User: The target is a YCII-related domain-containing protein from Actinoplanes.

Target sequence: MYLMISTYRAPLEQVDEARTAHLAFVDELQRAGVLVSAGRQDPPVGGILLLDVESEARAHELLADDPYVRQGLADYAATGWLPTRGVLADWKSPTA

Starting antibody Fv, with heavy (HC) and light (LC) chains each numbered sequentially: VH: QVQLVQSGAEVKKPGSSVKVSCKASGYKIANYQTHWVRQAPGQGLEWIGWILLFKGRTEYNEKFKGKATITADESTNTAYMELSSLRSEDTAVYYCARLFGVGLTSYWGQGTLVTVSS VL: DIQMTQSPSTLSASVGDRVTITCRSSQSLLYNGGNYFLEWYQQKPGKAPKLLIYKASNLGSGVPARFSGSGSGTEFTLTISSLQPDDFATYYCFQFLNNRATFGQGTKVEVK

The predicted pose of the binder on its target:
Amino acid sequence: MYLMISTYRAPLEQVDEARTAHLAFVDELQRAGVLVSAGRQDPPVGGILLLDVESEARAHELLADDPYVRQGLADYAATGWLPTRGVLADWKSPTA
Amino acid sequence: QVQLVQSGAEVKKPGSSVKVSCKASGYKIANYQTHWVRQAPGQGLEWIGWILLFKGRTEYNEKFKGKATITADESTNTAYMELSSLRSEDTAVYYCARLFGVGLTSYWGQGTLVTVSS
Amino acid sequence: DIQMTQSPSTLSASVGDRVTITCRSSQSLLYNGGNYFLEWYQQKPGKAPKLLIYKASNLGSGVPARFSGSGSGTEFTLTISSLQPDDFATYYCFQFLNNRATFGQGTKVEVK
């Protein structure tokens, strides 16, 4: 499981011009059962996506198609994560 | 620039099989669901199933389990659907699609007519 | 599986008419935070379907503003506010909840 934290590289107003397309991309990940959770940081300096993928390389490959990344509006950093407590401790991939 | 191009029309005898191809361009087919949908002459759309290759996962409409087999090949960027034990009722146009996502639209192949007649 | 029932099956209309098509699902299509994975597609003879509406009420890319979607729970509508010649086609609702998809049976909108 990979925690993908983005940092906005443009003013929020400019990032928000691409938000509709970005959320459509996130919806596609969700339909595929790849997205465990997603949200915007508070304060809104970036976003957070928790992806059920096998590697950091896969996470970046998928997120290369994010409109925020394609337009240079955000960059993602990856952290591998194994949930051991809380509601996500029992998370099961739809394909696992 | 996203495009799906399907293999050409097929005429088959009852009891045989057919394999329809769907080549994607403008994106990596392995990273997105590819759906298959059929439409018999004069009839509505009927969802068959999907594949997500990088997860090694397929899902099927219960009606098509044991009938349809959906596969994909990352090296050729191509999805496939094979139908077995063809009957005249399997005569239809078969579409591949990448459904709603980035671009705020869906992408469909041109359709492949499969005709099953004796 | 979730069943999708459209009404009417066929609709005769004239250019300029307001057209309303209804889709009912066998169970709620509610998805997290009040979103519905319900879509509307337009199909003309010999052509692949075209996305009109996503998430019940949002216009797809390049879709004219005369199209609108509404509804919640198990009942959804597609409305064409002033029918144009290009709008004579068959319309399908579509759901994708729980990794399995269903189309409605279709509604043919034809010249009166």

Expert: All structures and binding outcomes here are computed predictions, not measurements.

User: Does HC F to R at position 54, in CDR-H2, help or harm binding?

Expert: It harms predicted binding severely. HC F54 rests against target V34, V53, R58 and L62, and with arginine no reliable complex emerges. This largely greasy patch probably suits a ring better than a positive charge beside R58. The starting design remains the running best.

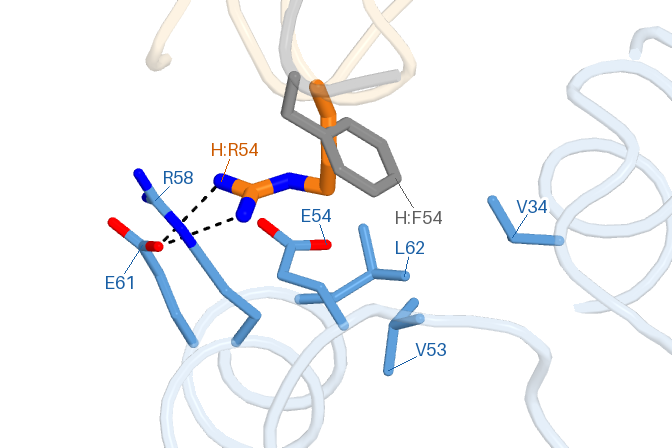
HC F to R at position 54 near target V34, V53, R58 and L62, with the old side chain gray, the new orange and target residues blue. Dashes in these pictures mark polar contacts in a single prediction; some don't hold up in repeat predictions, and the text doesn't count them.

User: How do HC F to H at position 100 and L to F at position 104, both in CDR-H3, alter recognition?

Expert: Predicted recognition worsens greatly, so neither stays. HC F100 lies against target A24 and R31, and HC L104 against target T20. The variant has no dependable binding position. Histidine's polarity or phenylalanine's bulk could be responsible.

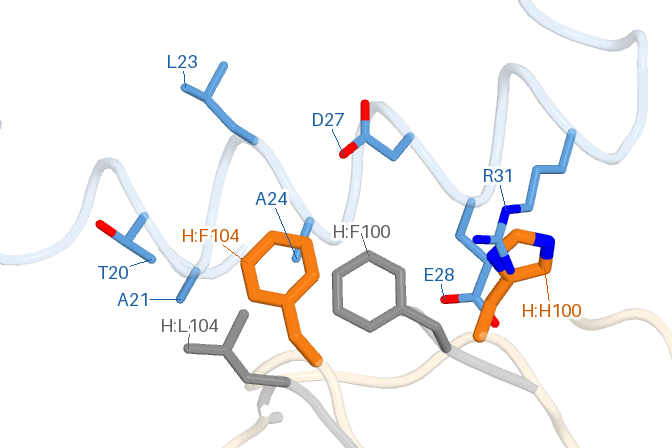
HC F to H at position 100 and L to F at position 104, overlaid on the earlier pose beside target T20, A24 and R31.

User: Is LC E to V at position 39, in CDR-L1, a favourable edit?

Expert: No, it is predicted to be highly unfavourable and is dropped. LC E39 forms a salt bridge with target R31, which valine cannot do, and the variant finds no convincing fit. That arginine seems to need its negative partner.

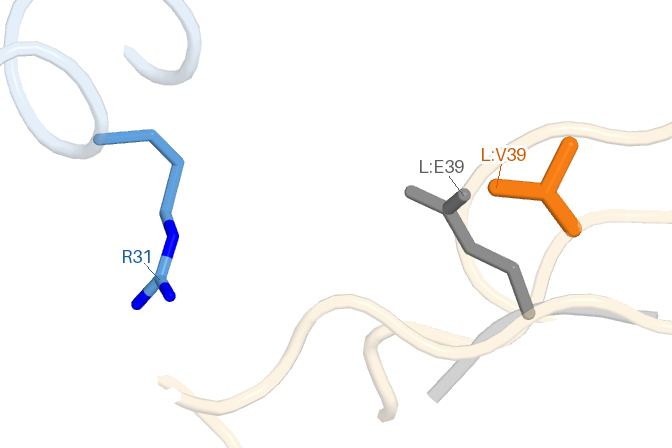
LC E to V at position 39, beside target R31.

User: Do LC G to N at position 33 and F to Y at position 37, in CDR-L1, compromise binding?

Expert: They don't; predicted binding strengthens, and this becomes the running best. LC F37 only grazes target Q30 and R31, whereas tyrosine lies against target D27 and hydrogen-bonds to D27 and Q30. LC N33 brushes target Q30, where glycine has no lasting contact. Elsewhere, HC N31 gains a hydrogen bond to target E61. The new hydroxyl plausibly suits this polar stretch of helix, though neither edit is tested alone.

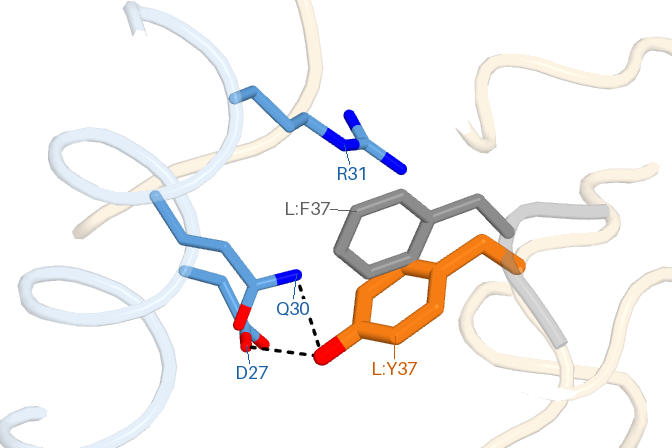
LC F to Y at position 37, with target D27, Q30 and R31.

User: Do HC L to N at position 52, in CDR-H2, and LC Y to T at position 31, in CDR-L1, help or harm?

Expert: They do major harm to predicted binding and are discarded. HC L52 touches target A32, and LC Y31 leans on target Q30. With shorter polar replacements, no trustworthy complex forms. Lost nonpolar contact at either site might explain it.

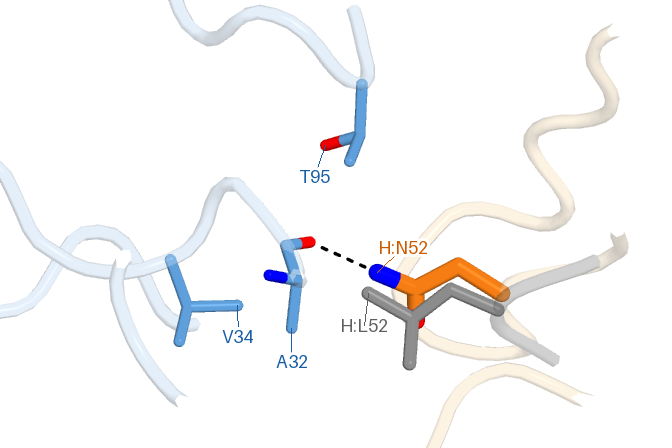
HC L to N at position 52, near target A32, V34 and T95.

User: What happens to recognition with HC R to P at position 57, in CDR-H2, and HC L to W at position 104?

Expert: It is predicted to deteriorate sharply, leaving the running best unchanged. HC R57 rests on target T95 and HC L104 on target T20, but the variant's placement is too uncertain to assign new contacts. Proline could distort its loop, or tryptophan could crowd the target's helix.

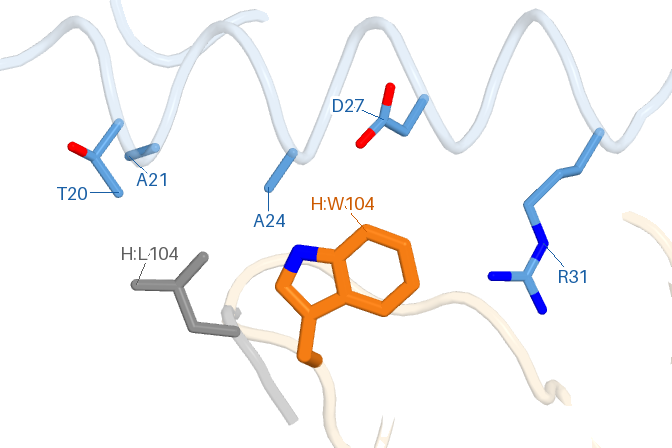
HC L to W at position 104, near target T20, A21 and A24.

User: Are LC Y to S at position 31 and Y to S at framework position 54 favourable?

Expert: No, they are unfavourable in the prediction and are set aside. LC Y31 lies against target Q30, and LC Y54 skims target T20. Neither serine keeps a steady contact, probably for lack of reach. Both variants that shorten LC Y31 fare worse, but each carries another edit.

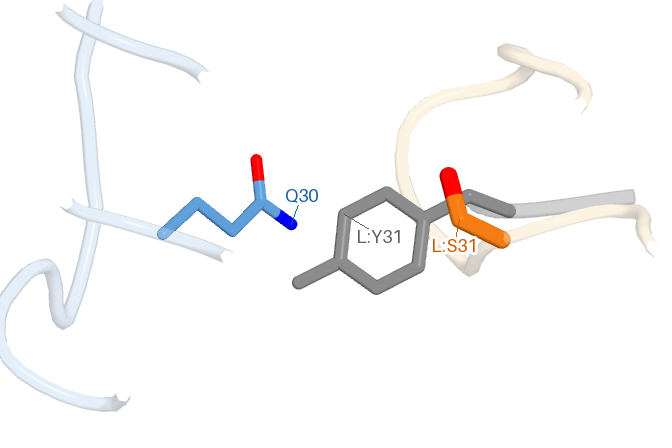
LC Y to S at position 31, beside target Q30.

User: Is binding compromised by HC G to L at position 56, in CDR-H2, with HC L to W at position 104?

Expert: No, predicted binding is about the same, and the running best stands. HC position 56 makes no steady target contact either way. In place of leucine's contact with target T20, HC W104 hydrogen-bonds to that residue's backbone and spreads over target A24 and D27. Meanwhile, HC L52 and K55 lose contact with target A32 and V34, respectively. Since tryptophan can fit here, proline is the likelier cause of the earlier setback.

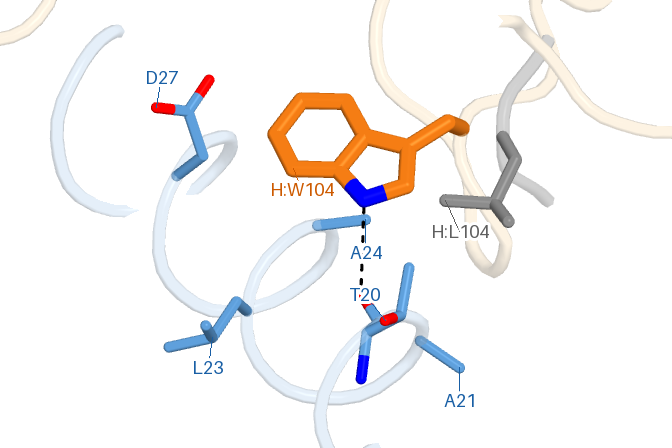
HC L to W at position 104, with target T20, A24 and D27.

User: Do HC Y to R at position 32, in CDR-H1, and L to R at position 99, in CDR-H3, help or harm?

Expert: They harm predicted binding and are not kept. HC Y32 touches target E28 and hydrogen-bonds to target D65. HC R32 instead forms a salt bridge with D65 and a hydrogen bond to target L62's backbone. HC R99 pairs with target E28 but sits near the positive target R31, both of which leucine only grazes. The binder shifts, and HC Q33 and L52 lose target A32. Repulsion and displacement may outweigh the new salt bridges.

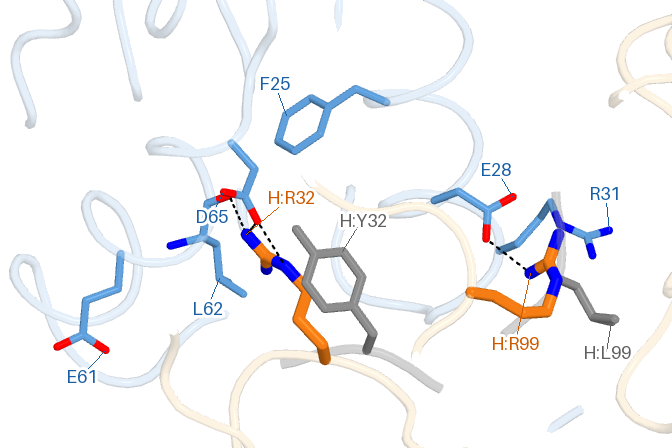
HC Y to R at position 32 and L to R at position 99, with target E28, R31, L62 and D65.

User: How does recognition change with HC G to T at position 101, in CDR-H3, and LC Y to F at position 37?

Expert: It becomes far poorer in the model, so both are dropped. LC F37 touches target R31 but gives up tyrosine's hydrogen bonds to target D27 and Q30. HC T101 skims target A24 and E28 much as glycine does, losing a faint touch on F25. The missing hydroxyl probably matters, but the loop may also need glycine's flexibility.

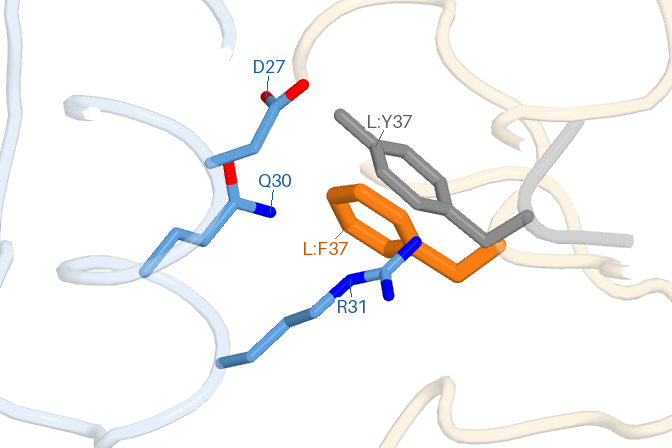
LC Y to F at position 37, with target D27, Q30 and R31.

User: Is HC K to P at position 55, in CDR-H2, with LC Y to M at position 37 a favourable pair?

Expert: No, it is computed to be strongly unfavourable and is not retained. HC P55 still touches target V34 but loses lysine's salt bridge and backbone hydrogen bond with target D52. LC M37 merely brushes target R31, without tyrosine's bonds to D27 and Q30. HC F54 also slips off target V34 and L62. Either edit could be costly, since each removes polar anchoring.

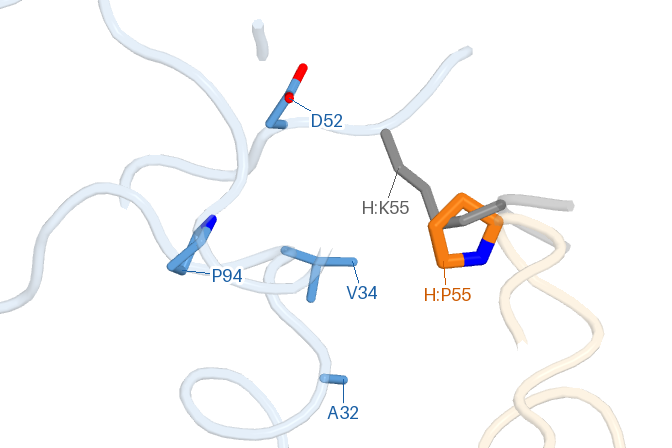
HC K to P at position 55, near target V34 and D52.

User: Does HC N to Y at position 31, in CDR-H1, compromise binding?

Expert: Yes, predicted binding suffers badly, so asparagine stays. HC N31 hydrogen-bonds to target R58 and E61 and touches L62. Tyrosine contacts the same residues but loses the bond to R58. HC F54 also loses target L62, and HC Q33 loses target R31 and A32. The larger ring seems to disturb a spot suited to a compact polar group.

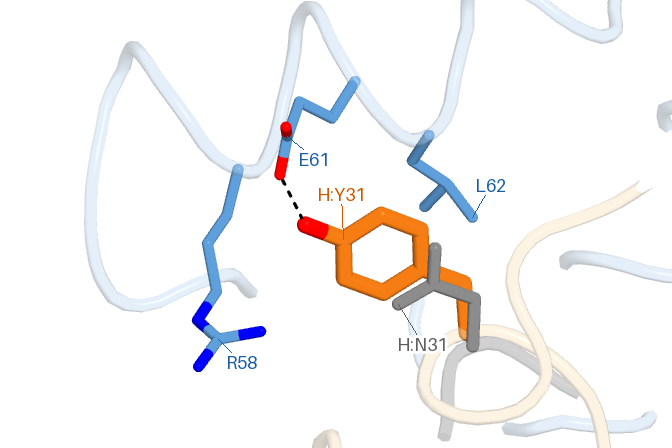
HC N to Y at position 31, with target R58, E61 and L62.

User: Does HC Y to F at position 32 help or harm?

Expert: It helps predicted binding, giving a new running best. The hydrogen bond to target D65 disappears, but the ring now nestles among target F25, E28, L62 and D65. HC R98 gains a salt bridge with target D65, and HC E74 with target R58. Removing the hydroxyl may let the ring settle against nonpolar surface while freeing D65 for another partner.

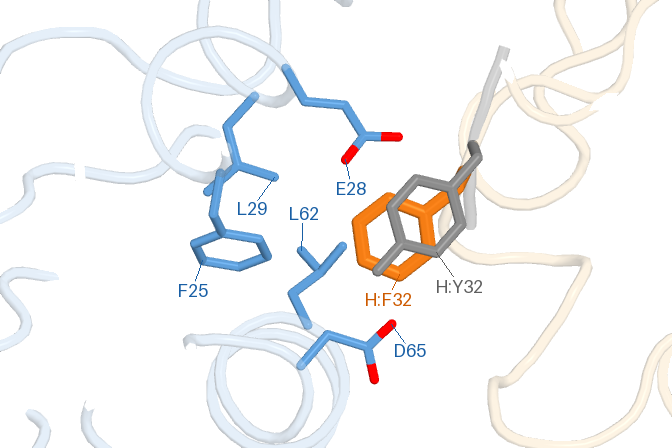
HC Y to F at position 32, with target F25, E28, L62 and D65.

User: How do HC Q to L at position 33, in CDR-H1, and LC L to W at position 97, in CDR-L3, affect recognition?

Expert: Predicted recognition improves, and both join the running best. HC L33 sits against target A32, which glutamine by now only grazes. LC W97 covers target Q30 and R31, where leucine just brushes R31. LC E39 regains its salt bridge with target R31, and HC K55 adds one with target E54. Closer nonpolar contact is a plausible cause, though the credit cannot be divided.

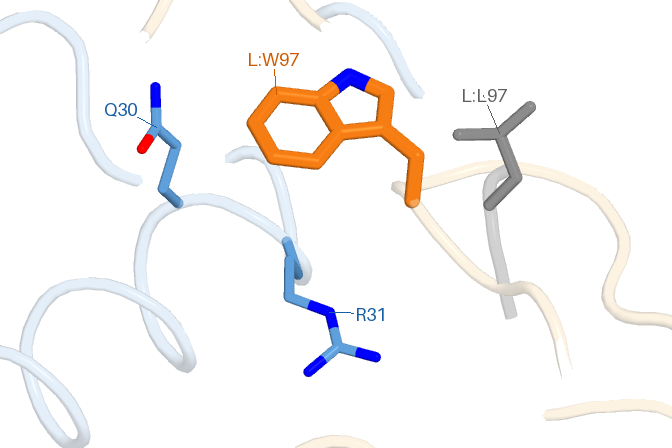
LC L to W at position 97, with target Q30 and R31.

User: Are HC L to S at position 53, in CDR-H2, and LC N to F at position 99, in CDR-L3, favourable?

Expert: They are predicted to be roughly neutral and are not adopted. HC position 53 has no stable target contact before or after. LC F99 reaches target A32, G33, P94 and T95, which asparagine does not, but LC W97 loses target Q30 and LC N98 loses target R31. The gains and losses may cancel.

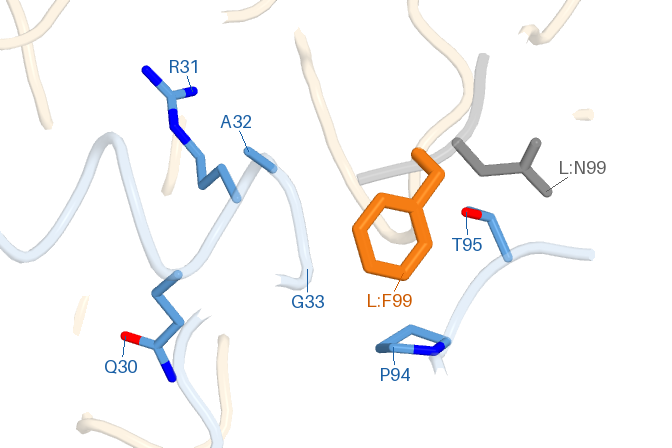
LC N to F at position 99, with target A32, G33, P94 and T95.

User: Does HC L to S at position 53 with HC G to R at position 56 compromise binding?

Expert: No, modelled binding is essentially intact, and the running best is unchanged. Neither the old nor the new residues engage the target steadily, which probably explains the tolerance.

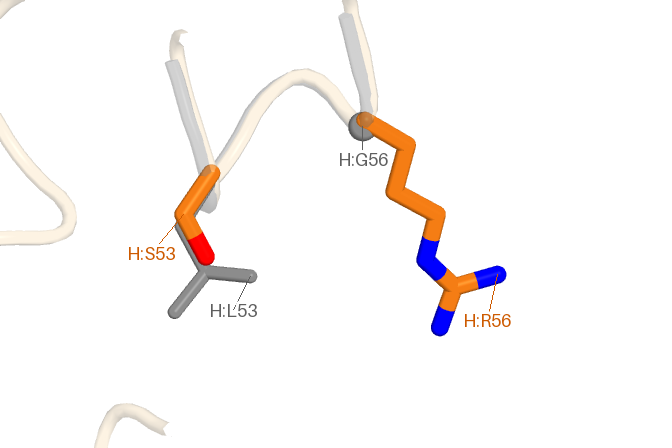
HC L to S at position 53 and G to R at position 56, with no target residue close enough to draw.

User: Which design is best overall, and what does this target want?

Expert: The best carries HC F32 and L33 with LC N33, Y37 and W97. It has a confidently modelled interface and is predicted to bind far better than the start.

Its sequence: VH: QVQLVQSGAEVKKPGSSVKVSCKASGYKIANFLTHWVRQAPGQGLEWIGWILLFKGRTEYNEKFKGKATITADESTNTAYMELSSLRSEDTAVYYCARLFGVGLTSYWGQGTLVTVSS VL: DIQMTQSPSTLSASVGDRVTITCRSSQSLLYNNGNYYLEWYQQKPGKAPKLLIYKASNLGSGVPARFSGSGSGTEFTLTISSLQPDDFATYYCFQFWNNRATFGQGTKVEVK

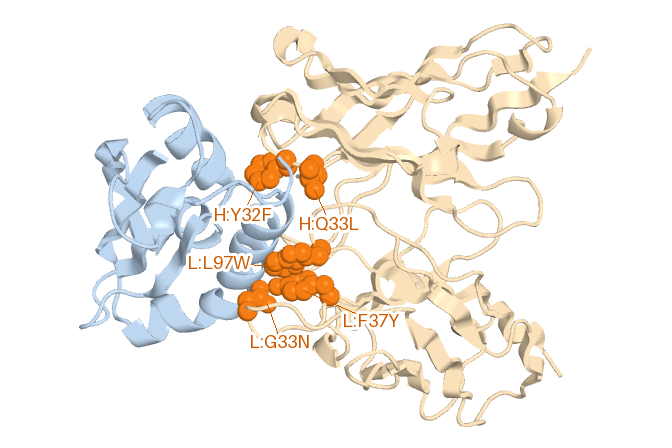
The whole final complex, with the target pale blue, the binder pale orange and side chains that differ from the start as orange spheres.

The predictions favor a ring at HC 54 against target V34, V53 and L62, phenylalanine at HC 32 beside target F25, a compact hydrogen-bonding residue at HC 31 for target R58 and E61, and an acid at LC 39 for target R31. Single edits support these choices.

Paired edits suggest a hydroxyl-bearing ring at LC 37 for target D27, a broad aromatic at LC 97 over target Q30 and R31, and leucines at HC 33 and 52 against target A32. They also favor keeping HC F100 on target A24 and HC K55 paired with target D52.

The predictions argue against removing these anchors, adding bulk at HC 31 and, less certainly, placing proline in CDR-H2 or positive charge at HC 99. HC 53 and 56 tolerate the edits tried, and the extra contacts from HC W104 or LC F99 come with no net predicted gain.